# Nanobody swaps against a Paenibacillaceae TetR/AcrR regulator

The target is a putative TetR/AcrR family transcriptional regulator from Paenibacillaceae.

Target sequence: MSHYEYLDKSVVRTRLLLHAAILDLIDDRPYASVSVTDITKKAGVNRVTFYSYYSSKAELMEEIIEEKFNEYFSIVECIEPLKDIDQLMAGLEIYFRKSLHHISLNVKFYRILLSGALLEYKDQFEKRLHVCLKQILRKAEINGGKKSPVDLDFYIEWTIGGTIHIIHKWLASGMSTSQEQFMKQMLLISAVSSKLFGTSGDAFVT

Starting nanobody, numbered sequentially like the target: EVQLVESGGGVVQPGGSLRLSCVASRITDRGRSIAWYRQTPGNQRDWLATIYRSGYIKYADSVKGRFTVSRDNAKNTVYLQMNSLRPEDTALYYCRDFLEDYWGQGTLVTVSS

Predicted complex (target, then binder):
């Protein structure tokens, strides 16, 4: 045990104080305007302690992003291969329930991220969602033997854009709609759009 | 571009131990956050643990108490110490730079009686 194996409680506490401090500050004003001194004063730690963990505010922010993205995208990676519409909808319900629960435990982070206050990281989040959703939908096309009548990238961008927007509004309202009711609305919209992958395409002729 | 190389895999009997290494062969940002995963044939990759650049470590419940992550910043190496190995731990083990979404090529661990 010549190397670090476990963090003691003071290291865990200091890290959490620094994470909370930077999120509190960028909730009030632009990220670029926040200094390490501002963060350390807010967190109640000295600058020497900050620099023992991070070389810059960017490294602190990157750690927060890495932790939240790791938690979020592990949920996406658990979606089972889709064989039919019923399995698609069951998989989406599990995904929405887990992802909305994770978001509800991390409201300040996701409110800041989805607002575009950290535009580079919002773009990274959206790009990874695009890759993940594209992989899922391509496997659904192969397994189902039916090619969608809509361009896959077009559908994905439309879906991600709309979803991020309504989640951001929901967080900004203080989650005025219950998580269950919010998820029900997302599932209803998804049930309509899932027909792009489970039908011959005639369902969209009016 | 960052390259990650896993090593230390091999064949071990149940109850044995192995220590895996993840070496960054070229580092643009020192003290990067590194995650360990494993994959069995026909299954999705399972997250095992992450060490963050602050030194904070998070473990999956399935390996907590048996697996330990450590870092040697002087060697740009992250270790996975695996103790009390079981046949179900047989898998291809990967390290991952989570922010860049880059994976190593993997190192095989076989636990057989």
């Amino acid at each position: 045990m010549s190397h670090y194996e476990y963090l003691d409680k003071s290291v865990v506490r200091t890290r959490l104080l620094l994470h909370a401090a930077i999120l509190d500050l960028i909730d009030d004003r632009p990220y670029a305007s926040v200094s390490v001194t501002d963060i350390t004063k807010k967190a109640g730690v000295n600058r020497v302690t900050f620099y023992s963990y991070y070389s810059s505010k960017a490294e602190l922010m990157e750690e927060i992003i890495e932790e939240k993205f790791n938690e979020y995208f592990s949920i996406v990676e658990c979606i089972e291969p889709l064989k039919d519409i019923d399995q698609l909808m069951a998989g989406l319900e599990i995904y929405f329930r887990k992802s909305l629960h994770h978001i509800s435990l991390n409201v300040k982070f996701y409110r800041i991220l989805l607002s575009g206050a950290l535009l580079e990281y919002k773009d990274q989040f959206e790009k990874r969602l695009h890759v993940c959703l594209k992989q899922i939908l391509r496997k659904a096309e192969i397994n189902g033997g039916k090619k969608s009548p809509v361009d896959l990238d077009f559908y994905i961008e439309w879906t991600i854009g709309g979803t991020i927007h309504i989640i951001h509004k929901w967080l900004a309202s203080g989650m005025s709609t219950s998580q269950e009711q919010f998820m029900k609305q997302m599932l209803l919209i998804s049930a309509v759009s899932s027909k792009l992958f489970g039908t011959s395409g005639d369902a969209f002729v009016t | 571009e960052v390259q990650l190389v896993e090593s230390g895999g091999g064949v071990v009997q149940p109850g044995g131990s192995l220590r895996l290494s993840c070496v960054a062969s070229r580092i643009t940002d020192r003290g990067r956050s590194i995650a360990w995963y494993r994959q069995t044939p026909g299954n999705q990759r399972d997250w095992l643990a992450t060490i963050y650049r602050s030194g904070y470590i998070k473990y999956a419940d399935s390996v907590k108490g048996r697996f330990t992550v450590s870092r040697d910043n002087a060697k740009n190496t992250v270790y996975l110490q695996m103790n009390s190995l079981r046949p179900e731990d047989t898998a291809l083990y990967y390290c991952r730079d989570f922010l860049e979404d880059y994976w190593g090529q993997g190192t095989l661990v076989t636990v057989s009686s």

All structures and outcomes here are computed, not measured in the laboratory.

## E100->R

Problem: Binder E100, in CDR3, has no lasting contact with the target. What does reversing its charge do?

Solution: The modelled interaction gets stronger, and this variant becomes the current lead. R100 forms a salt bridge with target E62, so a positive charge probably suits this glutamate-rich helix. Binder Y52 and the R53 backbone gain hydrogen bonds to target N70 and E63, respectively, while R53 loses its bridge to target E66.

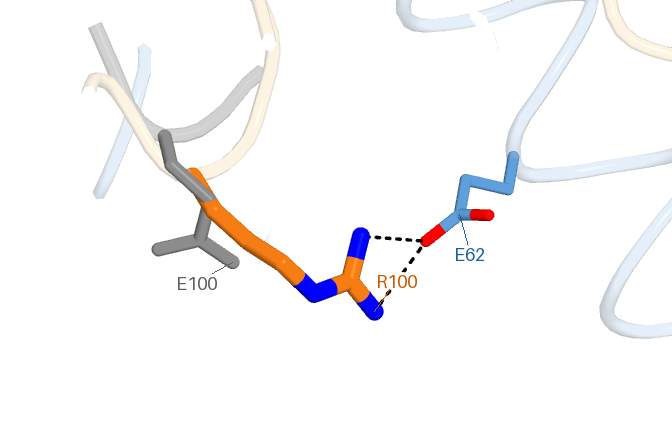
E100->R beside target E62, with the old side chain gray, the new one orange and target residues blue. Each close-up shows one of several predicted models, with close polar atoms joined by dashes; the text counts only contacts that most of the models share.

## T50->D + Y52->N

Problem: In CDR2, T50 grazes target N70, while Y52 lies against target E63, E66 and E67 and hydrogen-bonds to N70. How do aspartate and asparagine compare?

Solution: Predicted binding is far weaker, and the nanobody cannot be placed reliably. Losing the ring or adding an acid near glutamates could each be responsible.

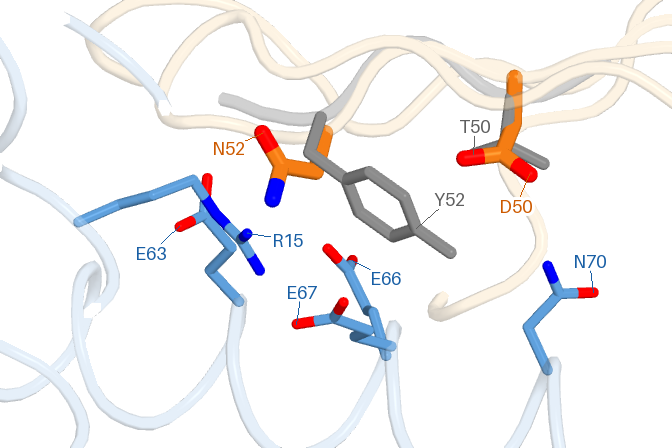
T50->D + Y52->N laid onto the earlier pose, with target R15, E63, E66, E67 and N70.

## I57->L

Problem: CDR2 residue I57 makes no persistent target contact. Does its isomer behave differently?

Solution: The variant underperforms in silico. L57 brushes target D8, and binder R53 loses its backbone hydrogen bond to target E63. The cause may be an indirect adjustment of the loop.

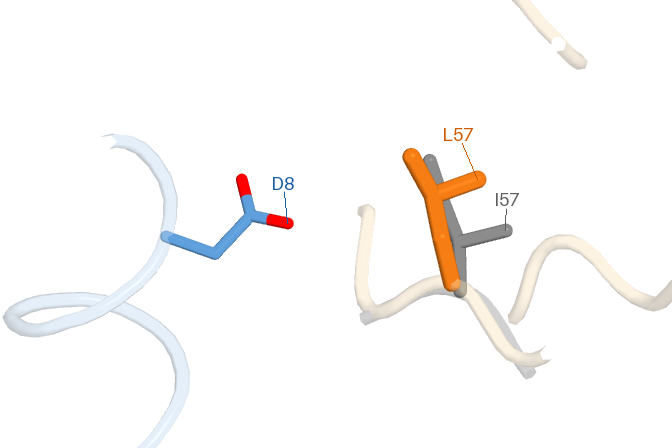
I57->L with target D8.

## Y56->Q

Problem: Y56 in CDR2 rests against target V12 and R15. What happens with glutamine there?

Solution: The modelled interface deteriorates sharply, leaving no dependable binding pose. A flexible amide is probably a poor substitute for a broad ring covering valine and the arginine side chain.

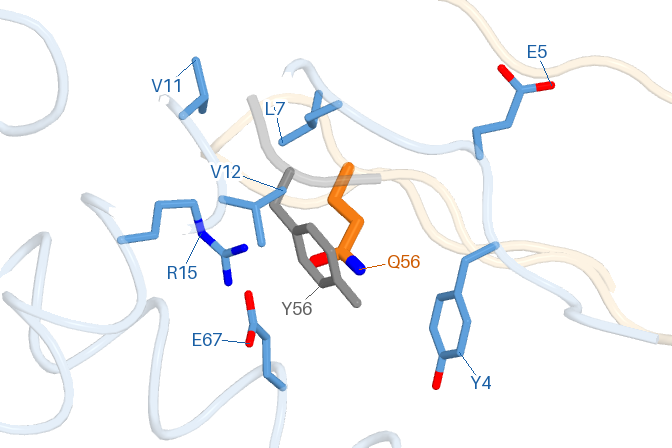
Y56->Q amid target residues including V12 and R15.

## S54->E + F98->Q

Problem: S54 in CDR2 touches target Y54 and hydrogen-bonds to target E63 through both backbone and side chain. F98 in CDR3 contacts target F69, N70 and R128. How does replacing both turn out?

Solution: The pair is strongly disfavored by the calculation, which finds no convincing pose. Repulsion between the new glutamate and target E63 is plausible, but neither swap is isolated.

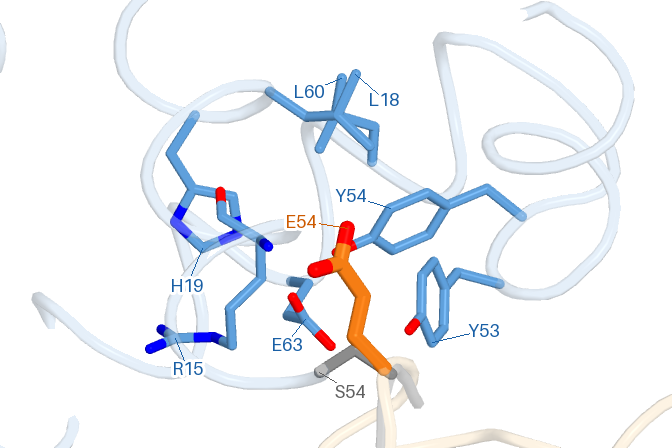
S54->E laid onto the earlier pose, near target Y53, Y54 and E63.

## Y56->L

Problem: Leucine now replaces the CDR2 tyrosine that covers target V12 and R15. What follows?

Solution: Predicted binding is weaker. L56 keeps target R15 and reaches E5 and L7 but gives up V12, and binder R53 loses its backbone bond to target E63. Since leucine retains a pose where glutamine does not, hydrophobic bulk seems to supply part of what the ring provides.

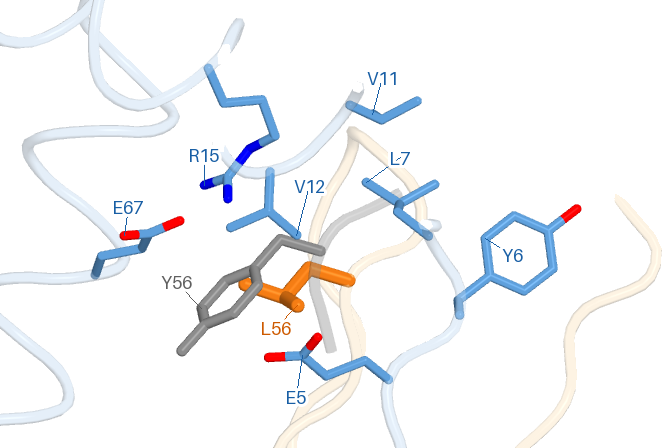
Y56->L among target residues including E5, L7, V12 and R15.

## L99->N

Problem: L99 in CDR3 sits against target E62 and E66. How does a polar residue of similar size fare?

Solution: The modelled interaction gets weaker. The nanobody shifts, N99 only skims target Q124, and binder F98 trades target R128 for E66. Leucine probably fits against the glutamates' carbon stems better than an amide does.

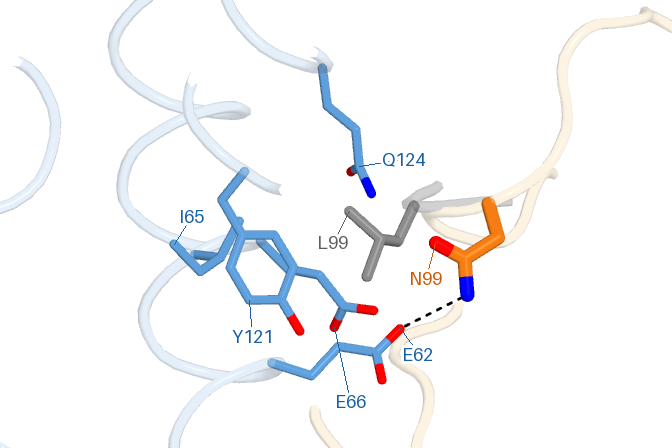
L99->N with target E62, I65, E66, Y121 and Q124.

## D29->L + R53->K

Problem: D29 in CDR1 has no regular target contact. R53 in CDR2 forms salt bridges with target E59 and E62 and a backbone hydrogen bond with E63. What do leucine and lysine bring?

Solution: The variant outperforms in silico, and both swaps enter the current lead. K53 lies along target E59 and E62 and bridges to E62 and E66, while L29 remains out of contact. Binder L99 gains a backbone hydrogen bond to target R128, and binder Y52 loses its bond to target N70. Lysine is the likelier contributor, though this pair cannot establish that.

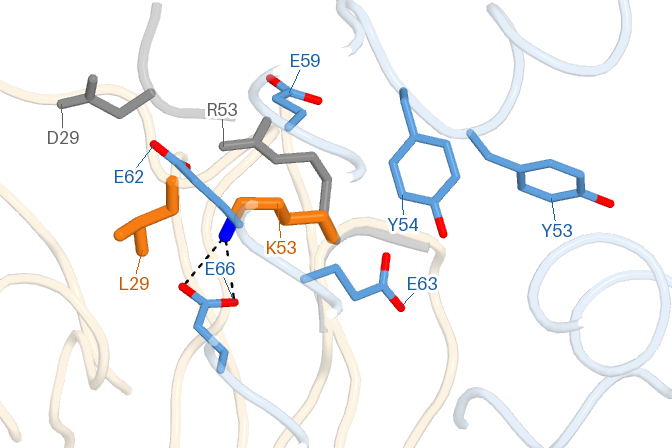
D29->L + R53->K, with target residues including E59, E62 and E66.

## Y52->F + S54->R

Problem: In CDR2, Y52 lies across target E63, E66 and E67. S54 nestles against target R15, Y53 and Y54 while bonding to E63. What results from phenylalanine and arginine?

Solution: The modelled interface deteriorates badly, with no trustworthy pose. Arginine may be too large for the serine's niche despite the nearby acid, although the missing tyrosine hydroxyl could also matter.

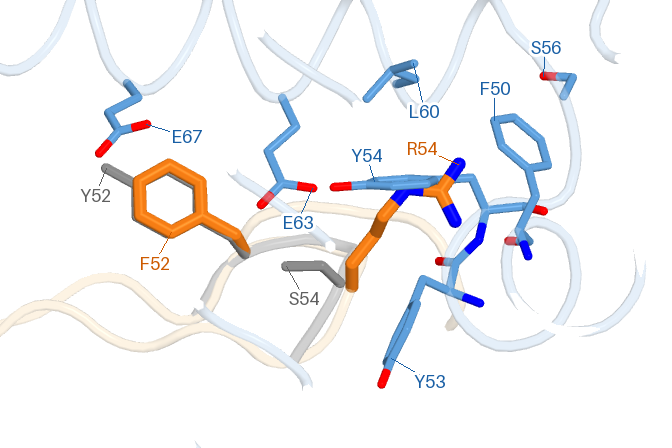
Y52->F + S54->R laid onto the earlier pose, near target Y53, Y54, E63 and E67.

## G31->N + I57->D

Problem: G31 in CDR1 lightly touches target E59, and I57 in CDR2 has no stable contact. What is the effect of two polar replacements?

Solution: The calculation disfavors the pair. N31 still just grazes target E59 and D57 finds no partner, so the contacts do not explain the decline.

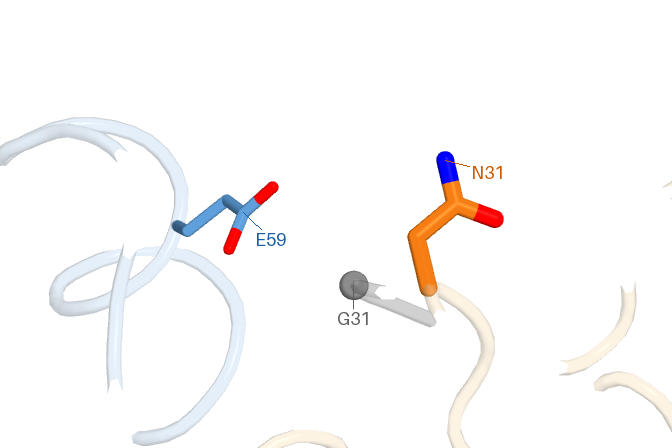
G31->N with target E59.

## Y56->S + L99->Y

Problem: Y56 in CDR2 covers target V12 and R15. L99 in CDR3 touches target E62, E66 and Y121, and its backbone bonds to R128. What if the first shrinks and the second grows?

Solution: Predicted binding is much weaker, and the pose becomes uncertain. Losing the ring at 56 fits the earlier results there, but crowding at 99 may contribute.

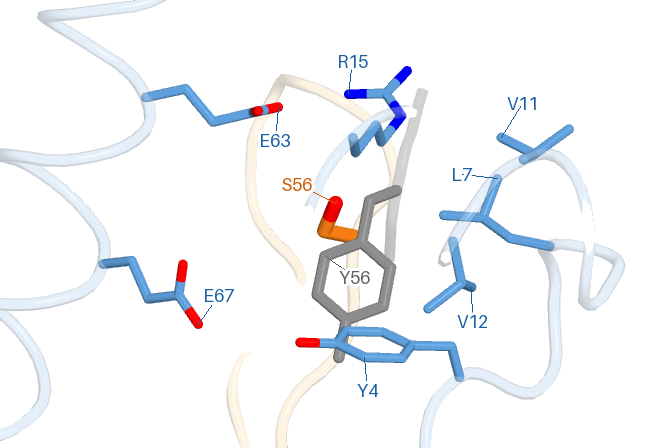
Y56->S amid target residues including V12 and R15.

## I57->L, with L29 and K53 present

Problem: I57 in CDR2 still lacks a consistent target contact. How does leucine fare in this background?

Solution: Predicted binding is essentially unchanged, and the current lead stays. L57 makes no lasting contact either. The earlier penalty for this swap apparently depends on context.

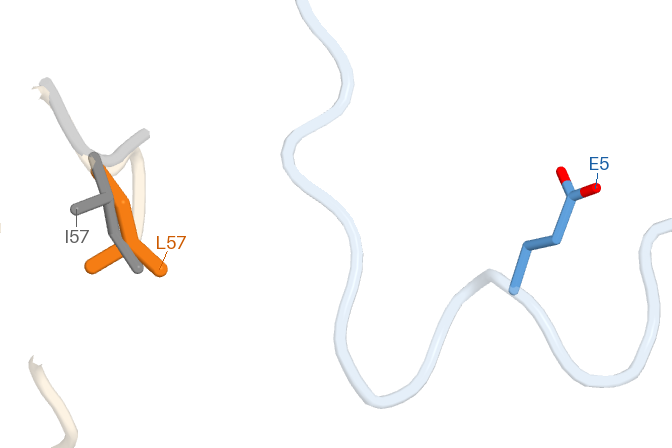
I57->L with target E5.

## S33->Y + Y56->S

Problem: S33 in CDR1 hydrogen-bonds to target E66, and Y56 in CDR2 leans on target V12 and R15. What happens when they exchange side chains?

Solution: The variant underperforms severely in silico and has no credible pose. Tyrosine may crowd target E66 while serine leaves V12 uncovered, but the two effects cannot be separated.

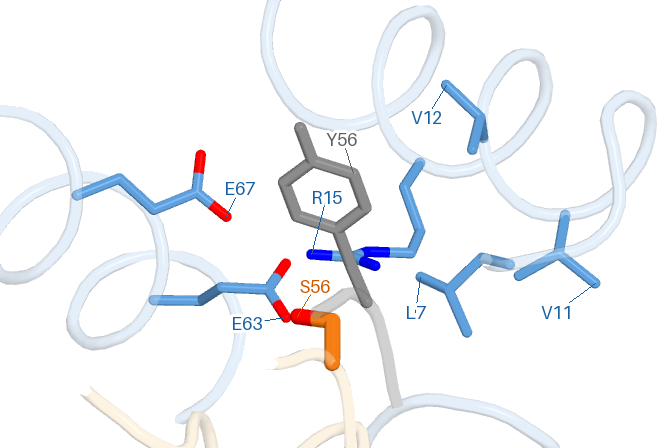
Y56->S with target L7, V11, V12, R15, E63 and E67.

## S54->A

Problem: S54 in CDR2 fits beside target R15, Y53 and Y54 and bonds to E63 through backbone and side chain. What does removing just its hydroxyl do?

Solution: The modelled interaction gets far weaker, with no reliable placement. Alanine is small enough to fit, so the hydroxyl's bond to target E63 is probably crucial. Its loss could also account for both earlier pairs that replace this serine.

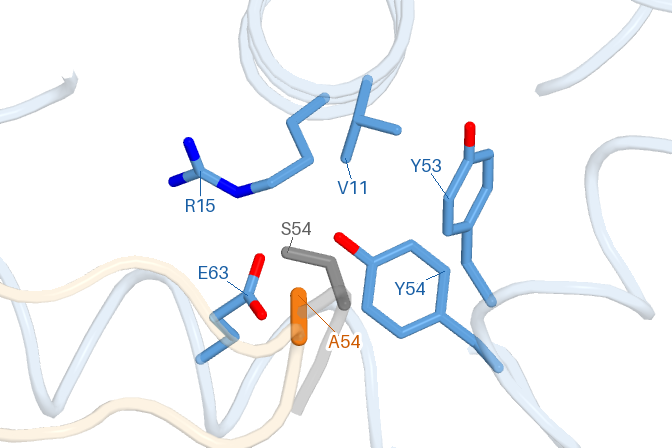
S54->A with target V11, R15, Y53, Y54 and E63.

## Y59->S

Problem: Y59 in CDR2 has no sustained target contact. What comes of trimming it to serine?

Solution: The modelled interface holds about level, and the swap is not kept. S59 merely brushes target E5, suggesting a peripheral position.

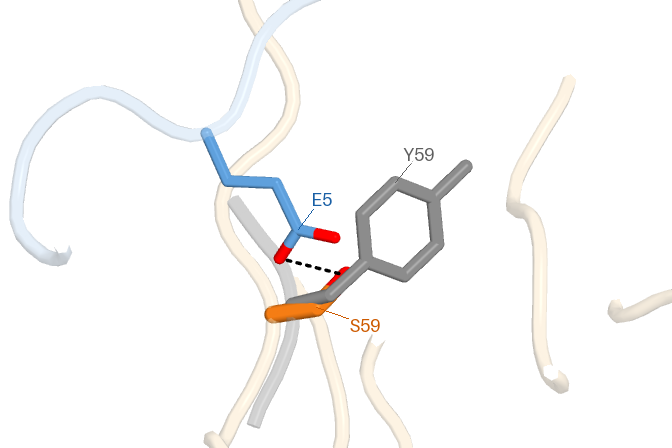
Y59->S with target E5.

## K53->R

Problem: K53 in CDR2 lies along target E59 and E62 and bridges to E62 and E66. How does arginine compare, with binder L29 retained?

Solution: The variant is disfavored by the calculation. R53 keeps both bridges, adds contact with target Y54 and E63, and hydrogen-bonds to the target E59 backbone, so the contacts do not explain the result. This single swap does support lysine's part in the earlier paired gain.

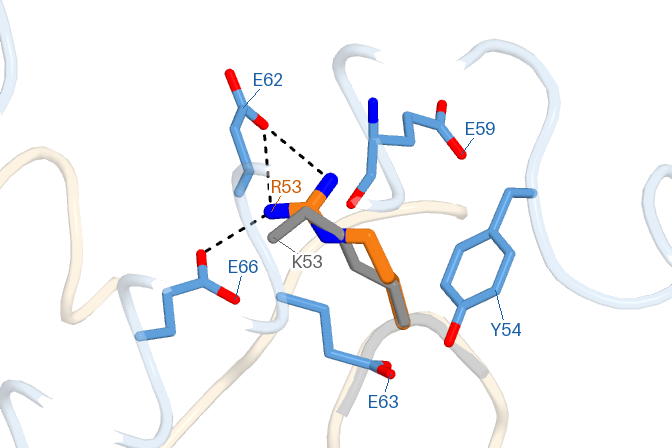
K53->R with target Y54, E59, E62, E63 and E66.

## F98->D

Problem: F98 in CDR3 contacts target E66, F69, N70 and R128, and its backbone bonds to R128. What does a small acid do here?

Solution: The modelled interface improves, making this the current lead. D98 only grazes target N70 and R128, and binder L99 loses its backbone bond to R128. Attraction to that arginine is conceivable, but no salt bridge appears and the contacts leave the gain unexplained.

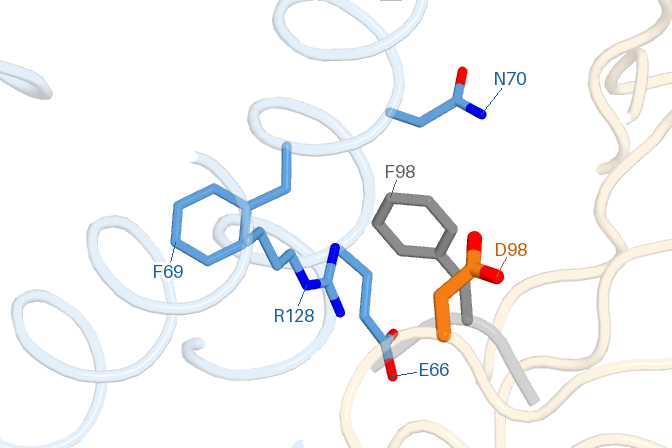
F98->D with target E66, F69, N70 and R128.

## S33->N

Problem: S33 in CDR1 hydrogen-bonds to target E66. How does asparagine, another hydrogen-bond donor, perform?

Solution: Predicted binding is far weaker, and no pose is well supported. The site probably needs serine's short reach, consistent with the earlier pair that places tyrosine here.

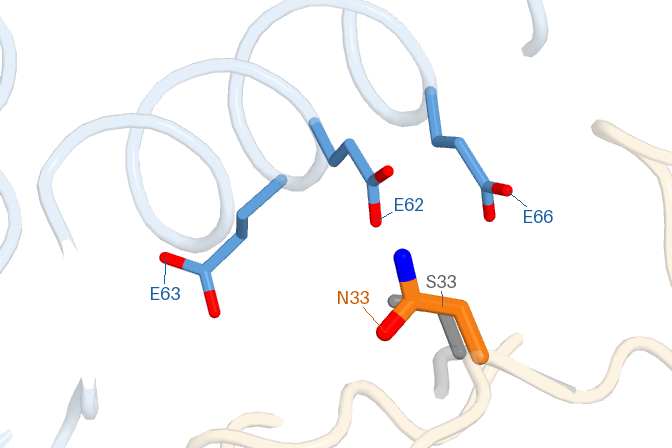
S33->N with target E62, E63 and E66.

## The resulting design

The best design carries D29->L + R53->K + F98->D + E100->R. It far outperforms the starting nanobody in silico, although its predicted interface is only moderately confident.

Final sequence: EVQLVESGGGVVQPGGSLRLSCVASRITLRGRSIAWYRQTPGNQRDWLATIYKSGYIKYADSVKGRFTVSRDNAKNTVYLQMNSLRPEDTALYYCRDDLRDYWGQGTLVTVSS

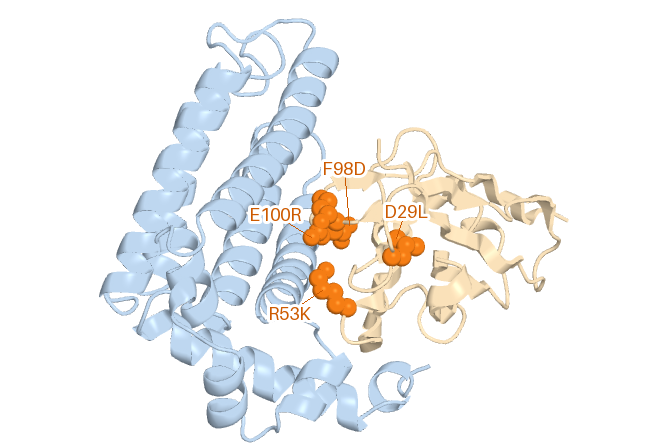
The final complex, with the target pale blue, the binder pale orange and side chains that differ from the start as orange spheres.

## What this target wants from a binder

The predictions favor a binder built around the target's acidic helix, from E59 to E71. Positive side chains suit it: lysine at binder 53 pairs with target E62 and E66, and arginine at 100 pairs with E62. Binder K58 bridges to target E71, though no variant tests it.

Small hydroxyl side chains are favored at binder 33 and 54, where serines bond to target E66 and E63. Binder 56 does best with tyrosine over target V12 and R15, and 99 with leucine against target E62, E66 and Y121. Binder Y52 spans target E63, E66 and E67, but is only ever replaced in paired swaps. At 98, aspartate is preferred to phenylalanine for unclear reasons.

The calculations argue against replacing either serine, removing the ring at 56, putting asparagine at 99 or restoring arginine at 53. The swaps tried at peripheral positions 57 and 59 bring no predicted gain, and additional contacts alone do not guarantee one.